# Side-chain swaps in an antibody Fv against a cupin domain-containing protein

The target was a cupin domain-containing protein from Bacillota.

Target sequence: MENVKYVGKIDELPLIDCSEFIKGAEKRIIFGPGRFWDTHVMRCFKLAPGSVAPENQHPWEHQALCVGGKGKFVIGDTEYDIAGGSYMFVPGNIPHTFWNTSETEQLVIICIVPKEGDVNPLTASPEQKKFSFC

Starting Fv, numbered sequentially along each chain: VH: QVQLQESGPGLVKPSQTLSLTCSFSGFAFNTNEIAVGWIRQPSGKGLEWLAHILGDGEAMYNPSLKSRLTISKDTSKNQVSLKITSVTAADTAVYFCARVTTEQVGFDSWGQGTLVTVSS VL: DIQMTQSTSSLSASVGDRVTITCRASQSVYGWFNWYQQKPGKAVKLLIYWAKSLHSGVPSRFSGSGSGTDYTLTISSLQQEDFATYFCQQTFSFPWTFGQGTKLEIK

The two are predicted to dock like this:
Amino acid sequence: MENVKYVGKIDELPLIDCSEFIKGAEKRIIFGPGRFWDTHVMRCFKLAPGSVAPENQHPWEHQALCVGGKGKFVIGDTEYDIAGGSYMFVPGNIPHTFWNTSETEQLVIICIVPKEGDVNPLTASPEQKKFSFC
Amino acid sequence: QVQLQESGPGLVKPSQTLSLTCSFSGFAFNTNEIAVGWIRQPSGKGLEWLAHILGDGEAMYNPSLKSRLTISKDTSKNQVSLKITSVTAADTAVYFCARVTTEQVGFDSWGQGTLVTVSS
Amino acid sequence: DIQMTQSTSSLSASVGDRVTITCRASQSVYGWFNWYQQKPGKAVKLLIYWAKSLHSGVPSRFSGSGSGTDYTLTISSLQQEDFATYFCQQTFSFPWTFGQGTKLEIK
């Protein structure tokens, strides 16, 4: 980039509308290849009340932080309550899902994956792009 | 300032190979976060994406034309080239090169275009 | 291949008008969608990327909306420099494809 912005607001980043995969969900890329981090992607997900992420399973890990709201997170066979300040680690190849349990607030999660866990948009297939929503 | 400029032969005979060069400046071209691509536009018609090549050398091709297309880069010269083999009148068009990045996934800087006519 | 259809090939409008240009994809493109402006003799310009995000340097009178298969470019108050041809594009699936264009003409 010709001019580098080191500090900014998440809500000013491009919105990737996830609603066809996760009803009521928004995705934004904070850091990743081409944006300050060549090996990993940091994503922000905002889930409206009642939103449920479909169960997913893949070789790569998630490191995640709940910034606000409240919800449930299932990792393997175990269900956890999450709220602002919660951290979550999902090992590779473990089924996982999460959902917003609030009737009024968004659930806001920051999630980090290796770069193969979020696609290169210049080369990815439609199937790979669909996986990047989780 | 990001700039791209196409150069090409202007006129090519049917069955020959069309060679195009995109010379660019104002950005680094050595990673998988940036690609330079080729788009063409026949007179009075819409735009057709042909191919793009990433700074790390990976290339994507329009499947309907893949057997006739070769995209390559010369990073030391800030150039990307496209070859189209076995041209016909259907390949007559204005050819654009343009940059696309992973941030926008949109061609955010275009050359002015160069006309190529395929004629006997 | 995903076909991008701009149902209106030509549209006449006056300076100051609110103008909408529509584009329909033959299947969902999930917001992997751009709008471009082309004027004769000039380089093509990116207006909108990710369906709704305004590209740097594009006037705020331009906006994008839509999801799934149906997308819209809106110009809130048409200016003289906005008379051009507008193309939509999807980047969800290869080949990346463009609409046929909508030419916006002065009335």

All structures and binding effects here were computed, and would need confirming by experiment.

## Candidate 1: heavy-chain I34L, light-chain W32R

Heavy-chain I34 grazed target L122, while light-chain W32 in CDR-L1 lay against target P121 and K129. In the I34L/W32R variant, the predicted hold on the target was about the same, so the starting design remained the parent sequence. L34 stayed marginal, and R32 met target F21 instead. Gains and losses elsewhere, including a broken salt bridge between light-chain K52 and target D17, may have cancelled out.

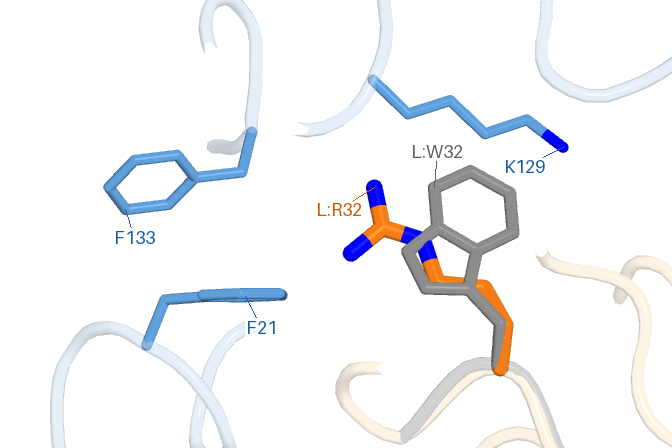
Light-chain W32R near target F21, K129 and F133, with the old binder overlaid on the new pose (old side chain gray, new orange, target blue). In every panel, a dashed line is a polar contact in that particular model; a bond that most other predictions lack is treated as absent in the text.

## Candidate 2: heavy-chain E33D and T102I

Heavy-chain E33 in CDR-H1 touched target P33 and G34, hydrogen-bonding to the latter's backbone. T102 in CDR-H3 rested on target P121 and L122. The swaps left modelled binding essentially unchanged and were dropped. The shorter D33 lost those contacts, while I102 kept both partners, suggesting that the threonine hydroxyl was dispensable.

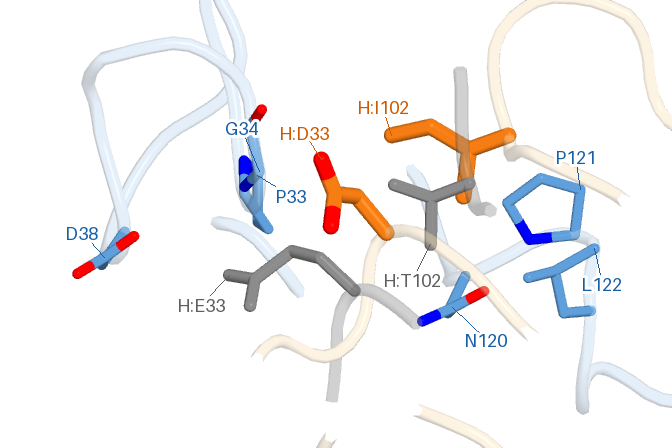
Heavy-chain T102I and E33D with target P33, G34, P121 and L122.

## Candidate 3: heavy-chain E58D, light-chain Y49F

Heavy-chain E58 in CDR-H2 contacted target T123, and light-chain framework Y49 contacted target P14. Against the parent sequence, this candidate was predicted to bind about equally well and was set aside. D58 only brushed T123, F49 kept a ring on P14, and heavy-chain E103 gained a salt bridge to target R35.

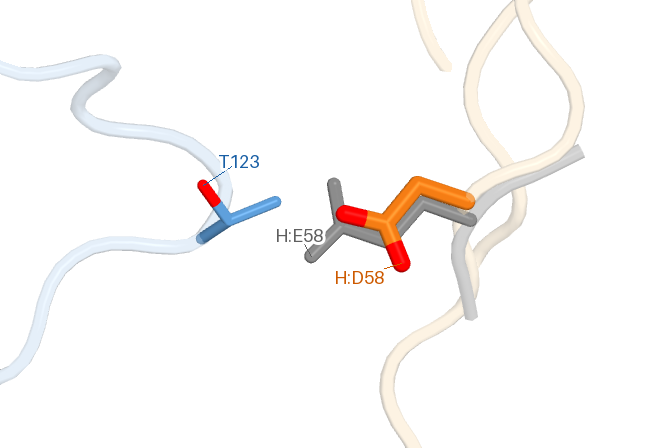
Heavy-chain E58D beside target T123.

## Candidate 4: heavy-chain E33M

Besides touching target P33 and G34, heavy-chain E33 sat near the like-charged target D38. In the E33M variant, the computed hold barely moved, and the parent sequence stood. Methionine lay against target G34 and R35, perhaps trading the lost hydrogen bond for reduced repulsion.

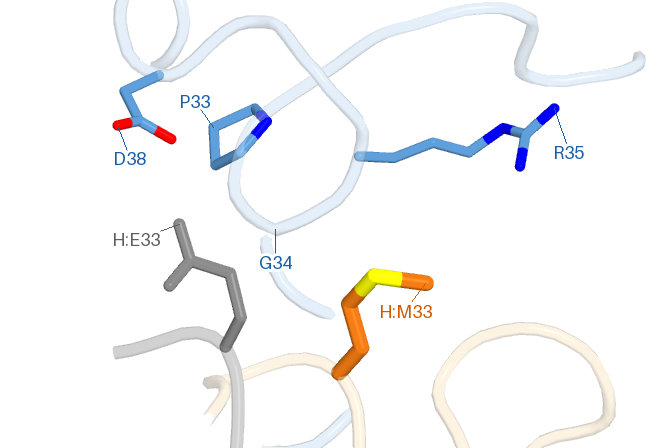
Heavy-chain E33M with target P33, G34, R35 and D38.

## Candidate 5: heavy-chain T102M, light-chain W32F

Heavy-chain T102 touched target P121 and L122, and light-chain W32 touched target P121 and K129. Together the swaps strengthened predicted binding and entered the parent sequence. M102 met target N120 and P121. F32 kept K129 and reached target F133, as did light-chain W50. The smaller ring may have allowed an aromatic cluster to form, though neither swap was tested alone.

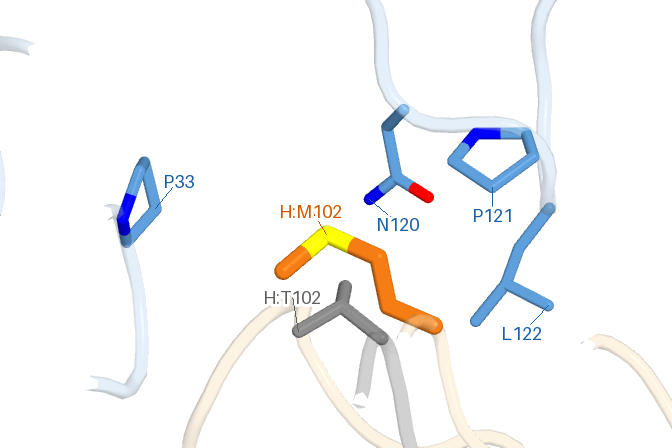
Heavy-chain T102M with target P33, N120, P121 and L122.

## Candidate 6: heavy-chain A59K and M102T

Heavy-chain A59 in CDR-H2 had no persistent partner, while M102 lay on target N120 and P121. The pair was predicted to leave the Fv about as good a binder as the parent sequence, and was not kept. K59 found no partner either, and T102 returned to target P121 and L122. Methionine seemed expendable, pointing to light-chain W32F as the likelier source of the preceding gain.

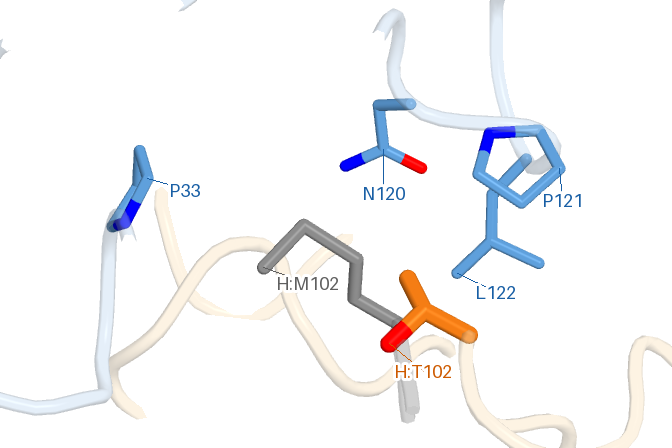
Heavy-chain M102T with target P33, N120, P121 and L122.

## Candidate 7: heavy-chain M60H, light-chain Y30F

Heavy-chain M60 in CDR-H2 touched target T123, and light-chain Y30 in CDR-L1 spanned target E20, F21 and K130. In this variant, the modelled hold was much the same, and neither swap was retained. H60 still met T123, F30 kept only K130, and heavy-chain L54 lost target L122. The contacts did not explain why these losses were tolerated.

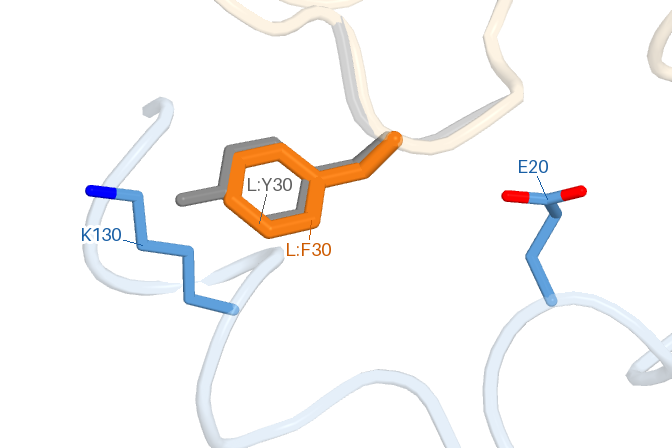
Light-chain Y30F near target E20 and K130, with the old binder overlaid on the new pose.

## Candidate 8: heavy-chain E33D

Heavy-chain E33 now rested only on target G34. E33D alone left predicted binding about level, so the parent sequence stood. Aspartate preserved both charge and contact, suggesting that the extra length added little.

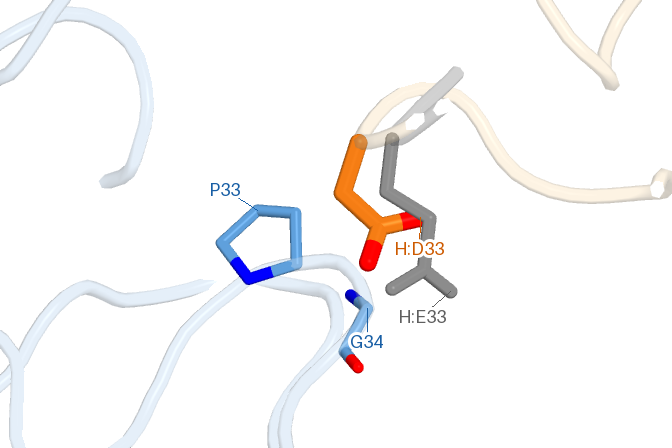
Heavy-chain E33D beside target P33 and G34.

## Candidate 9: light-chain Y30Q and G31D

Light-chain Y30 lay across target E20, F21 and K130, while G31 skimmed E20. Against the parent sequence, the swaps were predicted to make a poorer binder and were discarded. Neither new residue held a lasting contact. Light-chain F32 and W50 also lost target F133, and light-chain F92 lost K130. Removing the ring, placing an acid near E20 or losing glycine's flexibility could each have unsettled this patch.

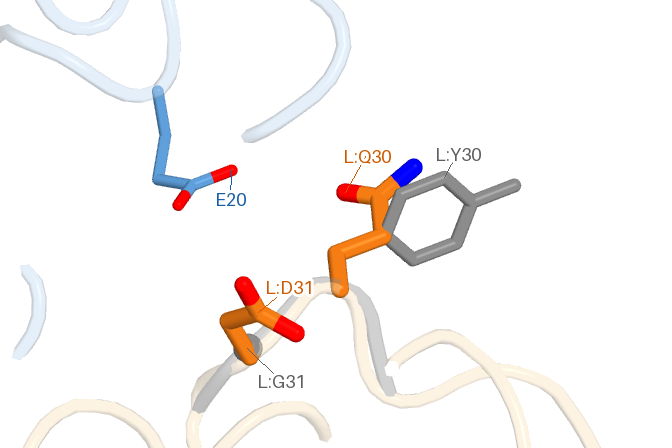
Light-chain Y30Q and G31D near target E20, with the old binder overlaid on the new pose.

## Candidate 10: heavy-chain E103Q

Heavy-chain E103 in CDR-H3 formed a salt bridge with target R35. In the E103Q variant, the predicted hold was stronger, and the swap was carried forward. Q103 settled against target P14, and heavy-chain T31 gained target G34. A neutral amide is generally easier to bury than a carboxylate, which may have outweighed the lost ion pair.

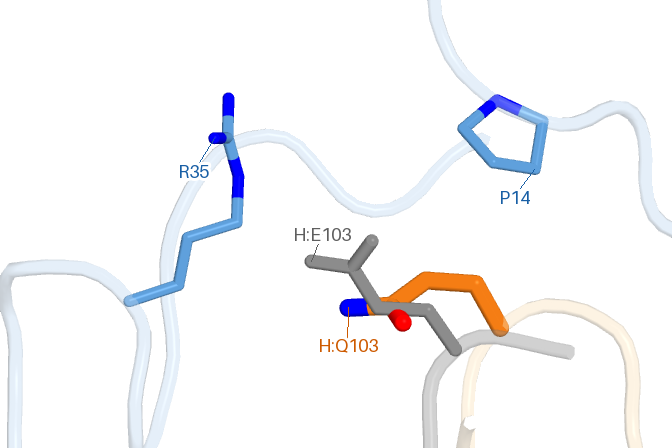
Heavy-chain E103Q with target P14 and R35.

## Candidate 11: heavy-chain E33D and M102S

Heavy-chain E33 touched target G34, and M102 now covered target N120, P121 and L122. The swaps strengthened computed binding and joined the parent sequence. D33 kept G34, S102 kept P121 and L122, and heavy-chain Q103 gained a hydrogen bond to the target I29 backbone. Since E33D had earlier been neutral, serine was the likelier contributor. Being smaller than threonine, isoleucine or methionine, it may have let CDR-H3 settle.

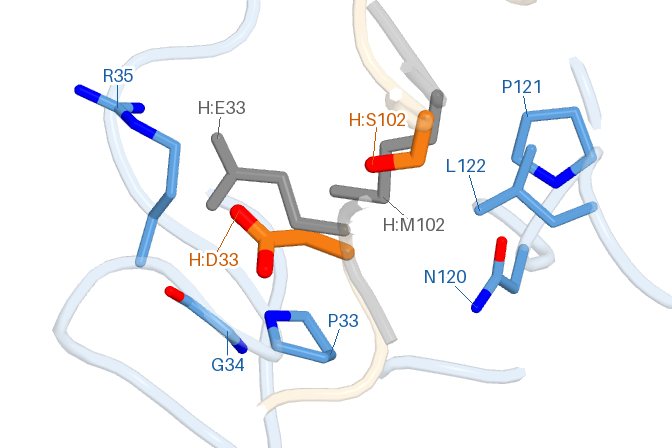
Heavy-chain M102S and E33D with target G34, N120, P121 and L122.

## Candidate 12: heavy-chain Q104I, light-chain F94Q

Heavy-chain Q104 in CDR-H3 leaned on target P14, and light-chain F94 in CDR-L3 on target T123. This candidate was predicted to be a better binder than the parent sequence and replaced it. I104 offered P14 a nonpolar surface, while Q94 hydrogen-bonded to the target L122 backbone. Either or both could have supplied the gain.

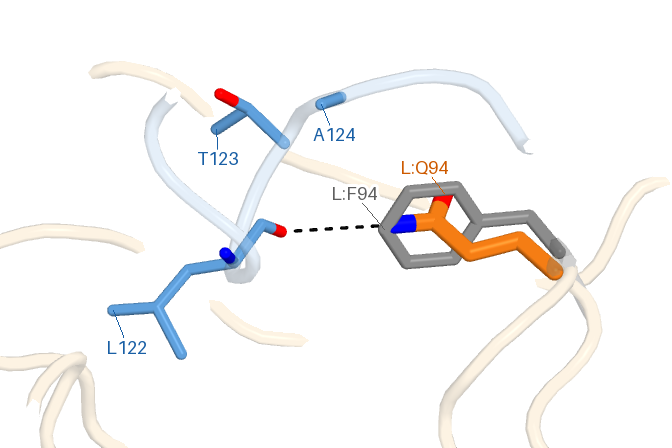
Light-chain F94Q with target L122, T123 and A124.

## Candidate 13: heavy-chain N32E and D33E

In CDR-H1, heavy-chain N32 hydrogen-bonded through its backbone to target N120, and D33 touched target G34. With both swaps, the expected hold was roughly unchanged, and the parent sequence stayed. E32 kept the backbone bond and added target P33, while E33 added target R35. Extra reach in this loop apparently brought little benefit.

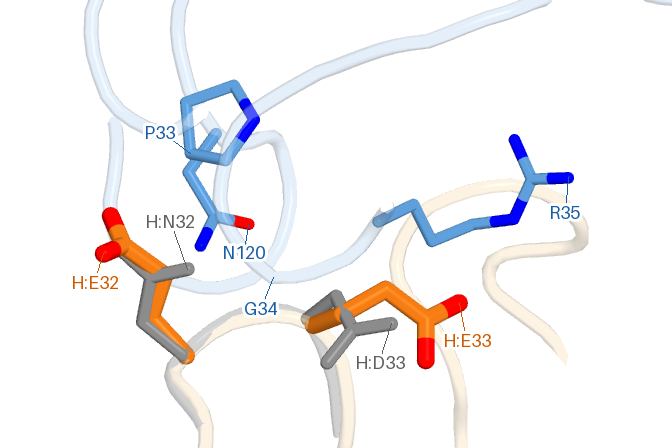
Heavy-chain D33E and N32E with target P33, G34, R35 and N120.

## Candidate 14: heavy-chain Q103E, light-chain F92W

Heavy-chain Q103 touched target P14 and R35 and bonded to the I29 backbone. Light-chain F92 in CDR-L3 lay against target P126, K129 and K130. The swaps greatly weakened predicted binding and were rejected. E103 regained the R35 salt bridge but lost the I29 bond, and heavy-chain V2 lost target E2. W92 kept the old contacts and added target F21. Glutamate cannot donate a hydrogen bond as glutamine does, so it probably contributed, consistent with candidate 10, but a cost from the bulkier tryptophan could not be excluded.

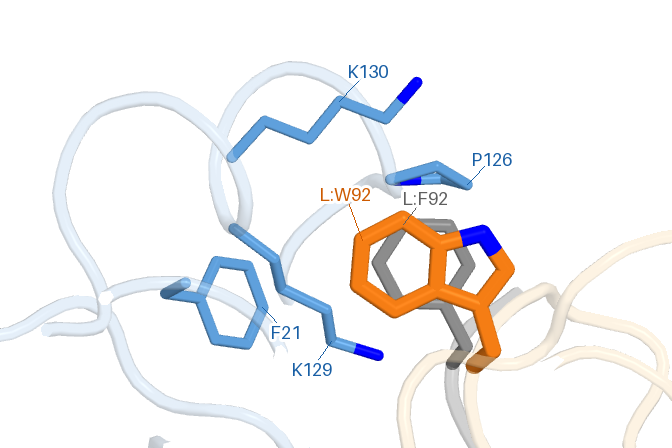
Light-chain F92W with target F21, P126, K129 and K130.

## The resulting design

Candidate 12 was the best overall, predicted to bind far better than the start, with a confidently modelled interface. It carried heavy-chain E33D, T102S, E103Q and Q104I, and light-chain W32F and F94Q.

Final sequence: VH: QVQLQESGPGLVKPSQTLSLTCSFSGFAFNTNDIAVGWIRQPSGKGLEWLAHILGDGEAMYNPSLKSRLTISKDTSKNQVSLKITSVTAADTAVYFCARVTSQIVGFDSWGQGTLVTVSS VL: DIQMTQSTSSLSASVGDRVTITCRASQSVYGFFNWYQQKPGKAVKLLIYWAKSLHSGVPSRFSGSGSGTDYTLTISSLQQEDFATYFCQQTFSQPWTFGQGTKLEIK

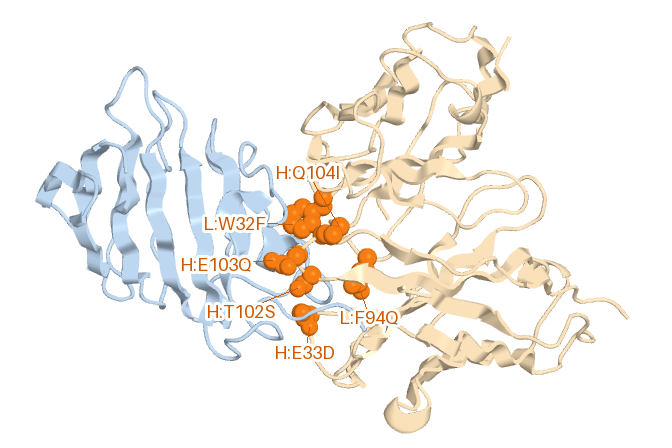
The final complex, with the target pale blue, the binder pale orange and changed side chains as orange spheres.

The predictions favored nonpolar cover for the target's P121–T123 loop, from heavy-chain L54, V100 and V105 and light-chain W96, with heavy-chain H52 and light-chain Q94 bonding to its backbone. In heavy-chain CDR-H3, they favored a small residue at 102, a neutral amide at 103 (the only gain from a lone swap) and possibly a hydrophobe at 104 against target P14. Aromatic residues at light-chain 30, 32, 50 and 92 suited the target patch of F21, K129, K130 and F133, while heavy-chain 33 tolerated glutamate, aspartate or methionine. The predictions argued against combining light-chain Y30Q with G31D, and against glutamate at heavy-chain 103, despite its salt bridge.